User: I have a nanobody designed against a protein adenylyltransferase, or possibly one domain of it.

Target: MKKQQIKTGWPKGNIVITKEEILKTLAKDKPELQKQFKVSKIALFGSYARGDQQAGSDVDILVEVDPSIGLDFVTLAERIERLLGVSVDLVSSRAVKPRAMKFIQPELIYV

Starting design: QVQLVESGGGLVQPGRSLRLSCAASGYPLSESRTAWYRQAPGKQRELVASIMAVGVIHYADSVKGRFTISRDNGKNTVYLQMNSLKPEDTAVYYCNVSGKNYWGQGTQVTVSS

Folding the sequences together gives this model.
Amino acid sequence: MKKQQIKTGWPKGNIVITKEEILKTLAKDKPELQKQFKVSKIALFGSYARGDQQAGSDVDILVEVDPSIGLDFVTLAERIERLLGVSVDLVSSRAVKPRAMKFIQPELIYV
Amino acid sequence: QVQLVESGGGLVQPGRSLRLSCAASGYPLSESRTAWYRQAPGKQRELVASIMAVGVIHYADSVKGRFTISRDNGKNTVYLQMNSLKPEDTAVYYCNVSGKNYWGQGTQVTVSS
Repeated sequence: MKKQQIKTGWPKGNIVITKEEILKTLAKDKPELQKQFKVSKIALFGSYARGDQQAGSDVDILVEVDPSIGLDFVTLAERIERLLGVSVDLVSSRAVKPRAMKFIQPELIYV
Repeated sequence: QVQLVESGGGLVQPGRSLRLSCAASGYPLSESRTAWYRQAPGKQRELVASIMAVGVIHYADSVKGRFTISRDNGKNTVYLQMNSLKPEDTAVYYCNVSGKNYWGQGTQVTVSS
């Protein structure tokens, strides 16, 4: 009978959630995010969208939200972070300058 | 404080089944992503299956249709039902809780004729 491991702690950064897990999870919760936070669009970008993420990389999420969201934007970011179980960098589409959007646009993956 | 207790590995013939269990204490699995990874000798560790806090499930292509991940919140346990086992499934299987980055010791699964 094998002894159970009482405690393990592999080095942080040894876990990389997959693009597929992120997209499926966001898609499942999207109706609730739309209802609670008035999110109209949600997309993955950055290293996870490109497939070159490293352990510890933030998950970059772009959202289109009603301008009235205000401080609830912080609450939305916290909700998505809890949903995925990893660090999230949440960006409103309205906050992205047109020049920066040109570089982000090709890698966006909408759910 | 958080402990992961893995069980259910063994030696079986091809085509048979095994059920792995990952029982957690000190942390509710319903609030985190729980995953099974495996590592064969000389190979990198690979994701086998995962279940998210909200219940979304993912499988590696190599195990789709043969393996089933499930969670029993009342027992704070995640299972991996492995059917139609193949020699290629031979590996050490690890349970992982992402939110706390905890791992079990691993359990050996050997599929050999």

How does it sit?

Expert: Every structure and binding outcome here is a prediction, and nothing is measured. Numbering is sequential along each chain, with no antibody scheme.

In CDR1, Arg33 forms a salt bridge with target Glu21 and rests against Ile17. In CDR2, Ser50 hydrogen-bonds to target Glu21 and His58 to Glu20, while Met52, Val54 and Val56 cover the target's helical Leu84, Leu83, Lys24 and Lys28. Framework residues Gln3, Arg45 and Trp103 meet the target's loop residues Ile6, Trp10 and Ile15.

User: I'll call the best design so far the parent. Assume the substitution E31D is introduced, where CDR1's Glu31 has no lasting target contact. Is binding predicted to drop?

Expert: No, it's predicted to stay about level, though the variant's placement is uncertain. Shortening a side chain that holds nothing probably matters little. The parent stays.

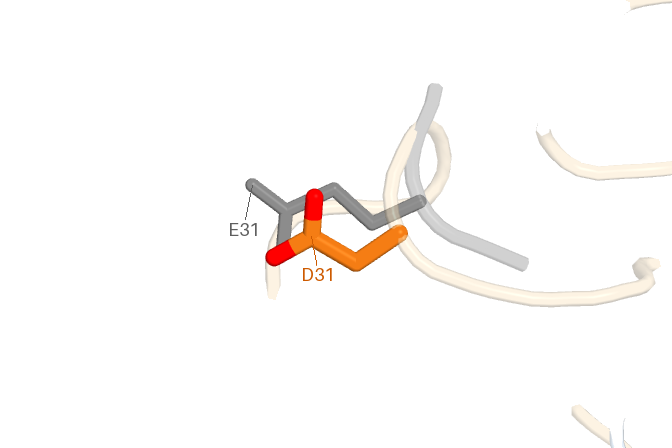
E31D with no target residue near enough to draw; close-ups show old side chains in gray, new ones in orange and target residues in blue. Here and below, any dashes link polar atoms that lie close in one sampled model; only those that persist from model to model count as bonds in the text.

User: His58 bonds to target Glu20 and lies against Glu21. Is H58R an upgrade or a downgrade?

Expert: A predicted downgrade, so His58 stays. The variant has no reliable pose. Arginine complements the glutamates in charge, but a long, flexible chain may fit here less well than a ring.

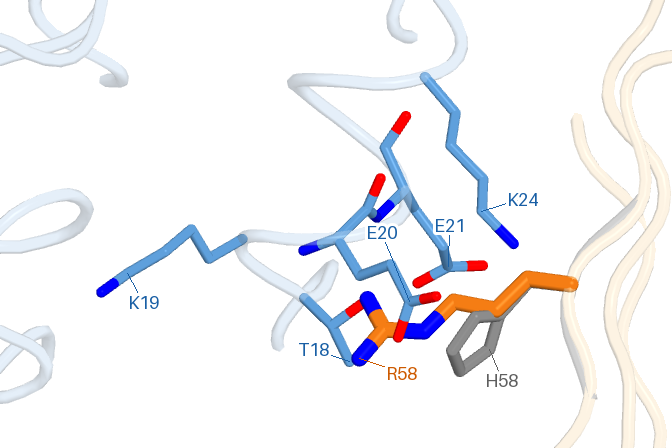
H58R overlaid on the parent's pose, by target Thr18, Lys19, Glu20, Glu21 and Lys24.

User: Tell me plainly whether H58F, replacing that same histidine, helps or harms.

Expert: It's predicted to help, and becomes the parent. The pose shifts, and Phe58 lies against target Glu20 and Glu21 without the hydrogen bond. A neutral ring covering their carbon stems may be worth more than that bond.

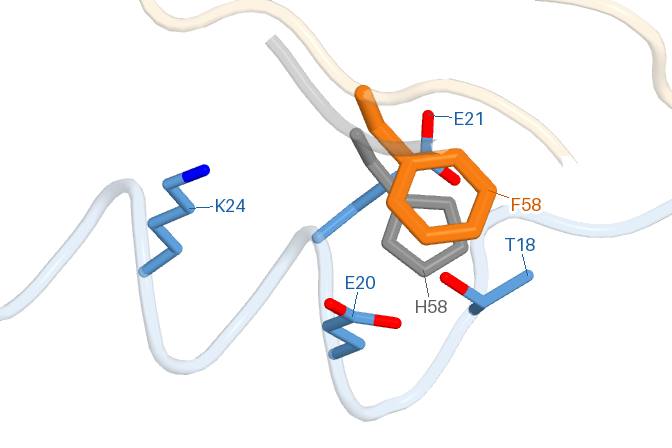
H58F beside target Thr18, Glu20, Glu21 and Lys24.

User: Ser98 in CDR3 grazes target Gly85. With S98R, is binding predicted to drop?

Expert: Yes, it's predicted to drop, and the parent stands. No dependable pose emerges. There may be too little room for arginine against this target loop.

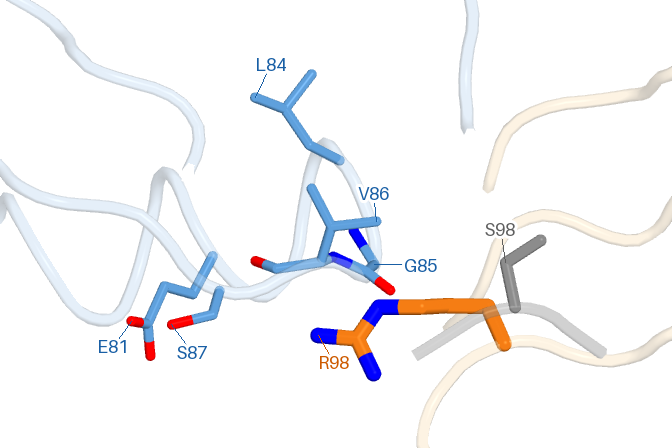
S98R overlaid on the parent's pose, by target Glu81, Leu84, Gly85, Val86 and Ser87.

User: Phe58 rests on target Glu20 and Glu21. Is F58E an upgrade or a downgrade?

Expert: A downgrade in the predictions, with uncertain placement, so Phe58 stays. Glutamate removes the ring and probably repels the target's acids. Neither charge has suited this position.

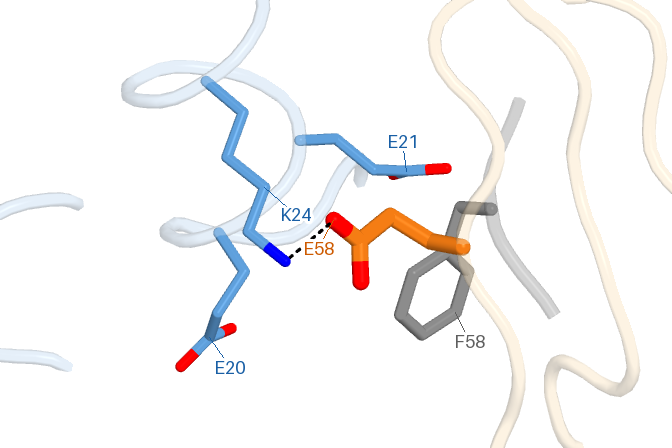
F58E near target Glu20, Glu21 and Lys24.

User: Arg33 pairs with target Glu21 and leans on Ile17. Does R33S help or harm?

Expert: It harms predicted binding badly and is discarded. The variant finds no convincing pose. Serine lacks both the charge for the salt bridge and the long stem that meets target Ile17, which likely explains the loss.

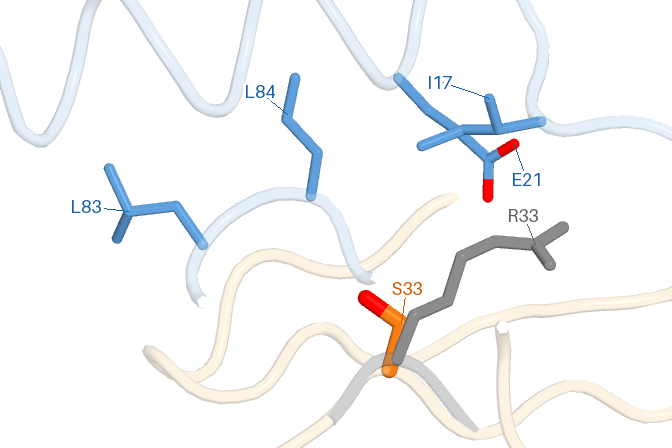
R33S overlaid on the parent's pose, by target Ile17, Glu21, Leu83 and Leu84.

User: Take G55L+S98I+N101G. The old residues lightly touch target Lys28, Gly85 and Lys12, respectively. Is binding predicted to drop?

Expert: Yes, a drop is predicted, and none is kept. The pose is unreliable. Crowding at binder position 98 would fit the arginine result, but the three effects can't be separated.

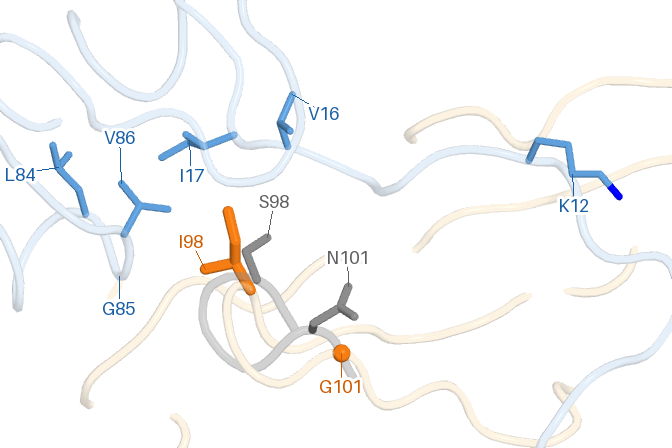
S98I and N101G with target Lys12, Val16, Ile17, Leu84, Gly85 and Val86.

User: Arg33 and Ser50 both engage target Glu21, while Val54 skims Thr25, Lys28 and Leu83. Is R33Q+S50H+V54P an upgrade or a downgrade?

Expert: A large predicted downgrade, leaving the parent in place. No pose is trustworthy. Replacing both partners of target Glu21 is a plausible cause, though proline could also distort CDR2.

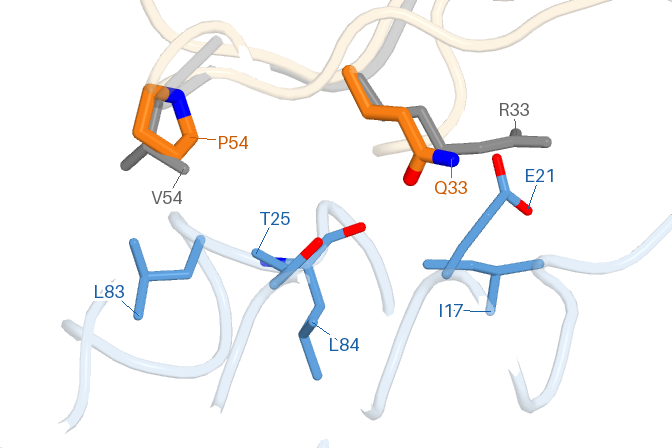
R33Q and V54P overlaid on the parent's pose, by target Ile17, Glu21, Thr25, Leu83 and Leu84.

User: Gly99 in CDR3 shares a backbone hydrogen bond with target Gly85. Plainly, does G99T help or harm?

Expert: It helps, by prediction, and joins the parent. Thr99 settles against target Arg82, and the backbone bond no longer appears. A small branched side chain probably adds useful contact at this helix end and may stiffen CDR3.

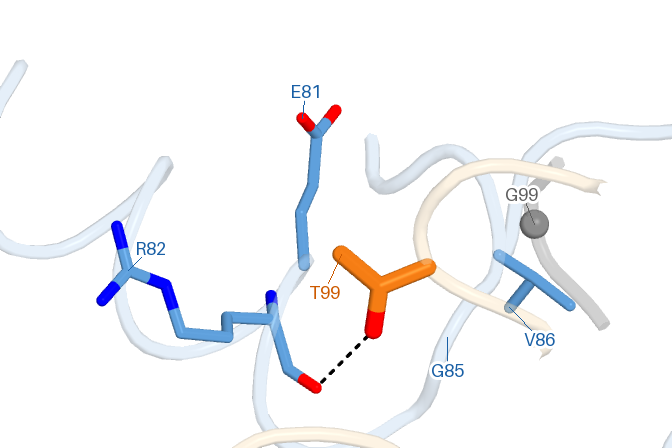
G99T beside target Glu81, Arg82, Gly85 and Val86.

User: Neighboring Lys100 has no consistent target contact. Assuming K100I, is binding predicted to drop?

Expert: Yes, it's predicted to fall, so Lys100 stays. Isoleucine makes no consistent contact either, so the contacts don't explain this. An exposed hydrophobic group may simply suit the loop less well.

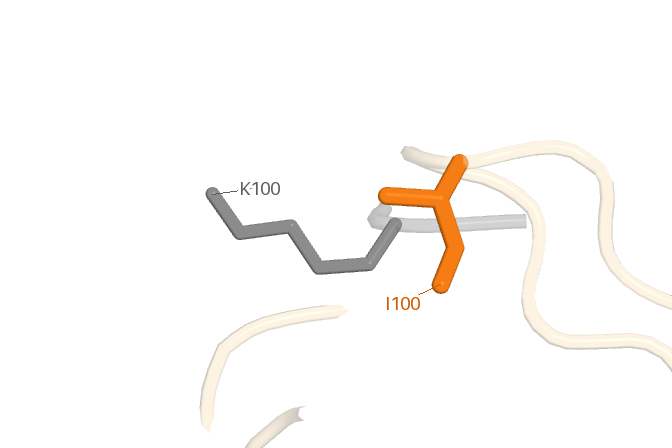
K100I, with no target residue near enough to draw.

User: In this parent, Glu31 brushes target Arg82. Is E31D now an upgrade or a downgrade?

Expert: Neither; the prediction is a sideways move, and it isn't kept. Asp31 brushes the same arginine, so the two acids seem interchangeable here. Elsewhere, binder Tyr37 loses touch with target Ile15, and binder Trp103 with target Trp10.

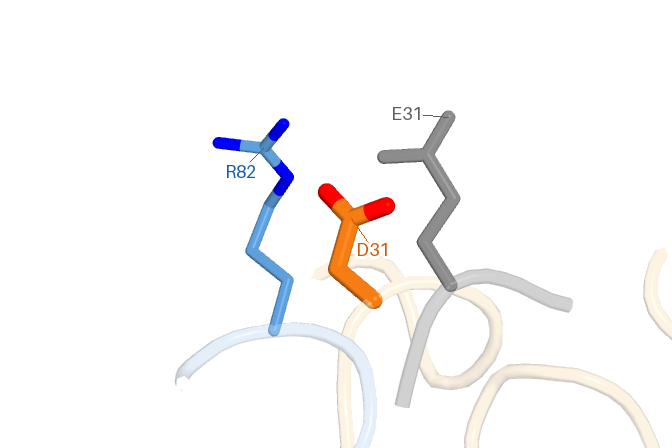
E31D next to target Arg82.

User: Arg33 still holds target Glu21 and Ile17. Does R33Y help or harm?

Expert: It's predicted to harm greatly, and Arg33 stays. The variant can't be placed reliably. Tyrosine offers bulk and a hydroxyl but no positive charge, which suggests that size alone doesn't replace arginine.

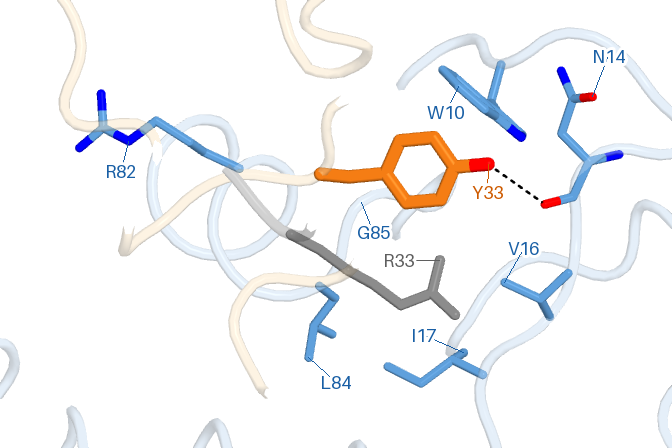
R33Y with target Trp10, Asn14, Val16, Ile17, Arg82, Leu84 and Gly85.

User: Consider E31D+M52N+A53G. Glu31 brushes target Arg82, Met52 lies against Thr25 and Leu84, and Ala53 grazes Leu83. Is binding predicted to drop?

Expert: No, it's predicted to rise sharply, and all three enter the parent. Asn52 hydrogen-bonds to target Thr25, while Asp31 and Gly53 keep the old light contacts.

The pose shifts. Binder Arg33 gains target Leu84, Leu47 meets target Val16, and Val54 makes a backbone hydrogen bond to target Lys28. Binder Phe58 leaves target Glu20 and Glu21, and Tyr37 leaves target Ile15. Smaller residues may let CDR2 seat more closely. E31D alone changes little, which points toward the CDR2 pair, but neither of those is isolated.

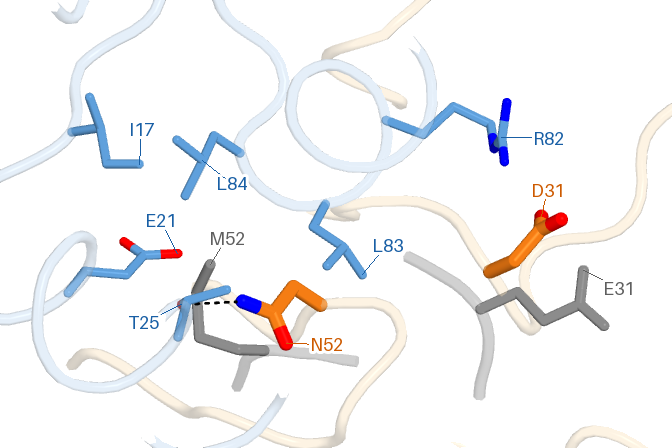
M52N and E31D with target Ile17, Glu21, Thr25, Arg82, Leu83 and Leu84.

User: With Asn52 bonded to target Thr25, is N52K an upgrade or a downgrade?

Expert: A steep predicted downgrade, so Asn52 remains. There is no dependable pose. Lysine probably can't reproduce the short hydrogen bond, and it brings a charge where methionine and asparagine are both neutral.

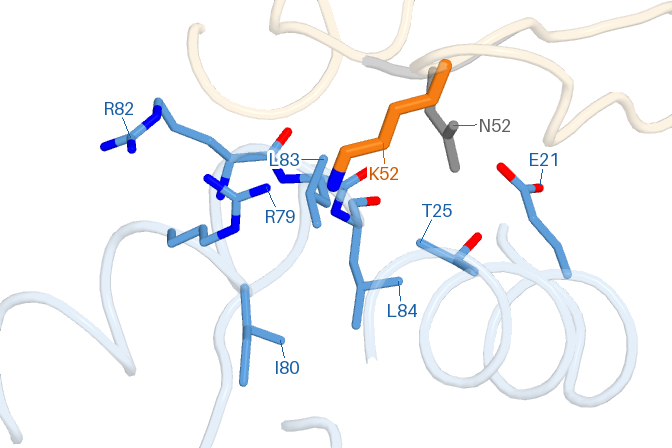
N52K overlaid on the parent's pose, by target Glu21, Thr25, Arg79, Ile80, Arg82, Leu83 and Leu84.

User: Ser98 now presses against target Ile15 and Gly85. Tell me whether S98G helps or harms.

Expert: It's expected to help, and is carried forward. Gly98 only skims target Gly85, but binder Thr99 trades target Arg82 for Glu81, Gly85 and Val86. Removing the side chain may let CDR3 settle closer, consistent with the poorer predictions for the variants carrying arginine or isoleucine here.

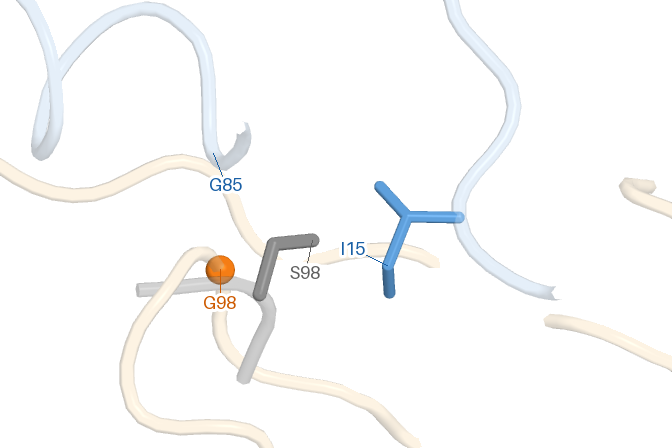
S98G beside target Ile15 and Gly85.

User: Arg33 now pairs with target Glu21, bonds to the Val16 backbone, and contacts Ile17, Leu84 and Gly85. Its own backbone bonds to that of target Arg82. Assume R33W: is binding predicted to drop?

Expert: Yes, a large drop is predicted, and the parent stands. Trp33 touches target Val16, Leu84 and Gly85 and keeps the Arg82 backbone bond, but loses the salt bridge, the Val16 bond and the Ile17 contact. Binder Tyr37 also loses its bond to the target's Val16 backbone, while Phe58 regains target Glu21. Filling the space apparently can't make up for the lost polar links.

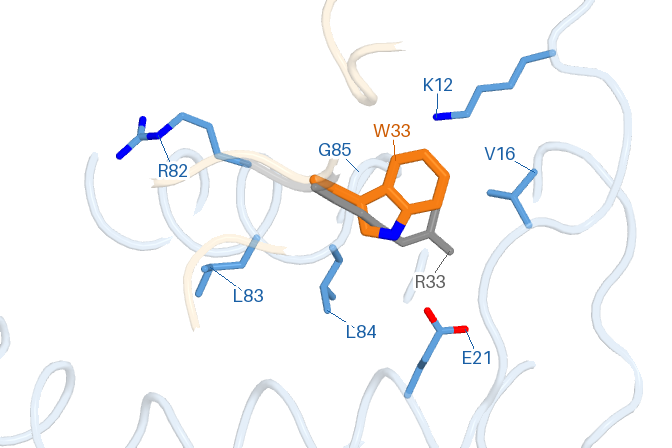
R33W with target Lys12, Val16, Glu21, Arg82, Leu83, Leu84 and Gly85.

User: Arg33 has those same partners, Phe58 rests on target Thr18, and Tyr102 on target Ile6. Is R33P+F58L+Y102F an upgrade or a downgrade?

Expert: A severe predicted downgrade with no credible pose, so none is kept. Proline removes arginine's charge and its backbone NH. That could be enough, given the other Arg33 replacements, but no substitution here is tested alone.

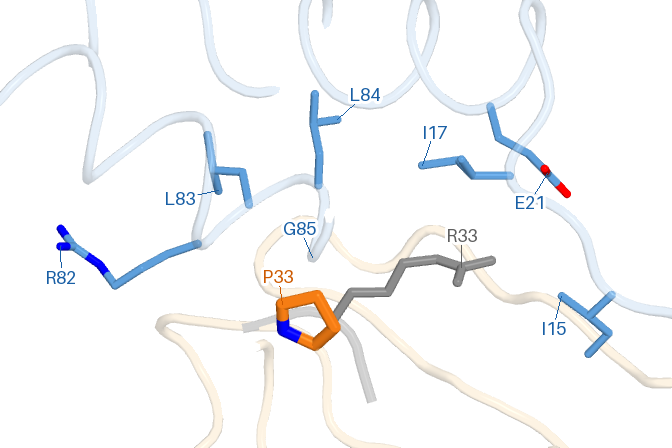
R33P with target Ile15, Ile17, Glu21, Arg82, Leu83, Leu84 and Gly85.

User: Which design comes out best overall?

Expert: The one carrying E31D+M52N+A53G+H58F+S98G+G99T. It is predicted to bind far better than the start, with a confidently modelled interface in which Asp31 forms a salt bridge with target Arg82.

Final design: QVQLVESGGGLVQPGRSLRLSCAASGYPLSDSRTAWYRQAPGKQRELVASINGVGVIFYADSVKGRFTISRDNGKNTVYLQMNSLKPEDTAVYYCNVGTKNYWGQGTQVTVSS

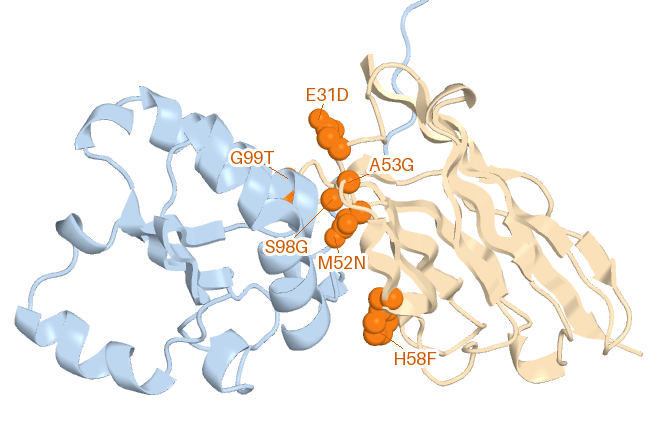
The whole final complex, with the target pale blue, the binder pale orange and side chains that differ from the start as orange spheres.

User: So what does this target want from a binder?

Expert: Above all, the predictions favor arginine at binder position 33, pairing with target Glu21, bonding to the Val16 backbone and lying against Ile17 and Leu84. Every variant without it fares far worse.

In CDR2, they favor small polar partners for the target helix, with Ser50 for Glu21 and Asn52 for Thr25, the latter adopted together with Gly53. Binder Val54 and Val56 cover the helix nearby, and a neutral aromatic ring suits position 58. In CDR3, they favor glycine at 98 and threonine at 99, close to target Glu81, Gly85 and Val86.

Binder Tyr37 and Leu47 meet target Val16, and Arg45 and Trp103 meet target Trp10, though no trial varies them. Either acid serves at binder position 31.

The predictions argue against replacing the binder's Arg33, and against lysine at 52, arginine or glutamate at 58, bulk at 98 and isoleucine at 100.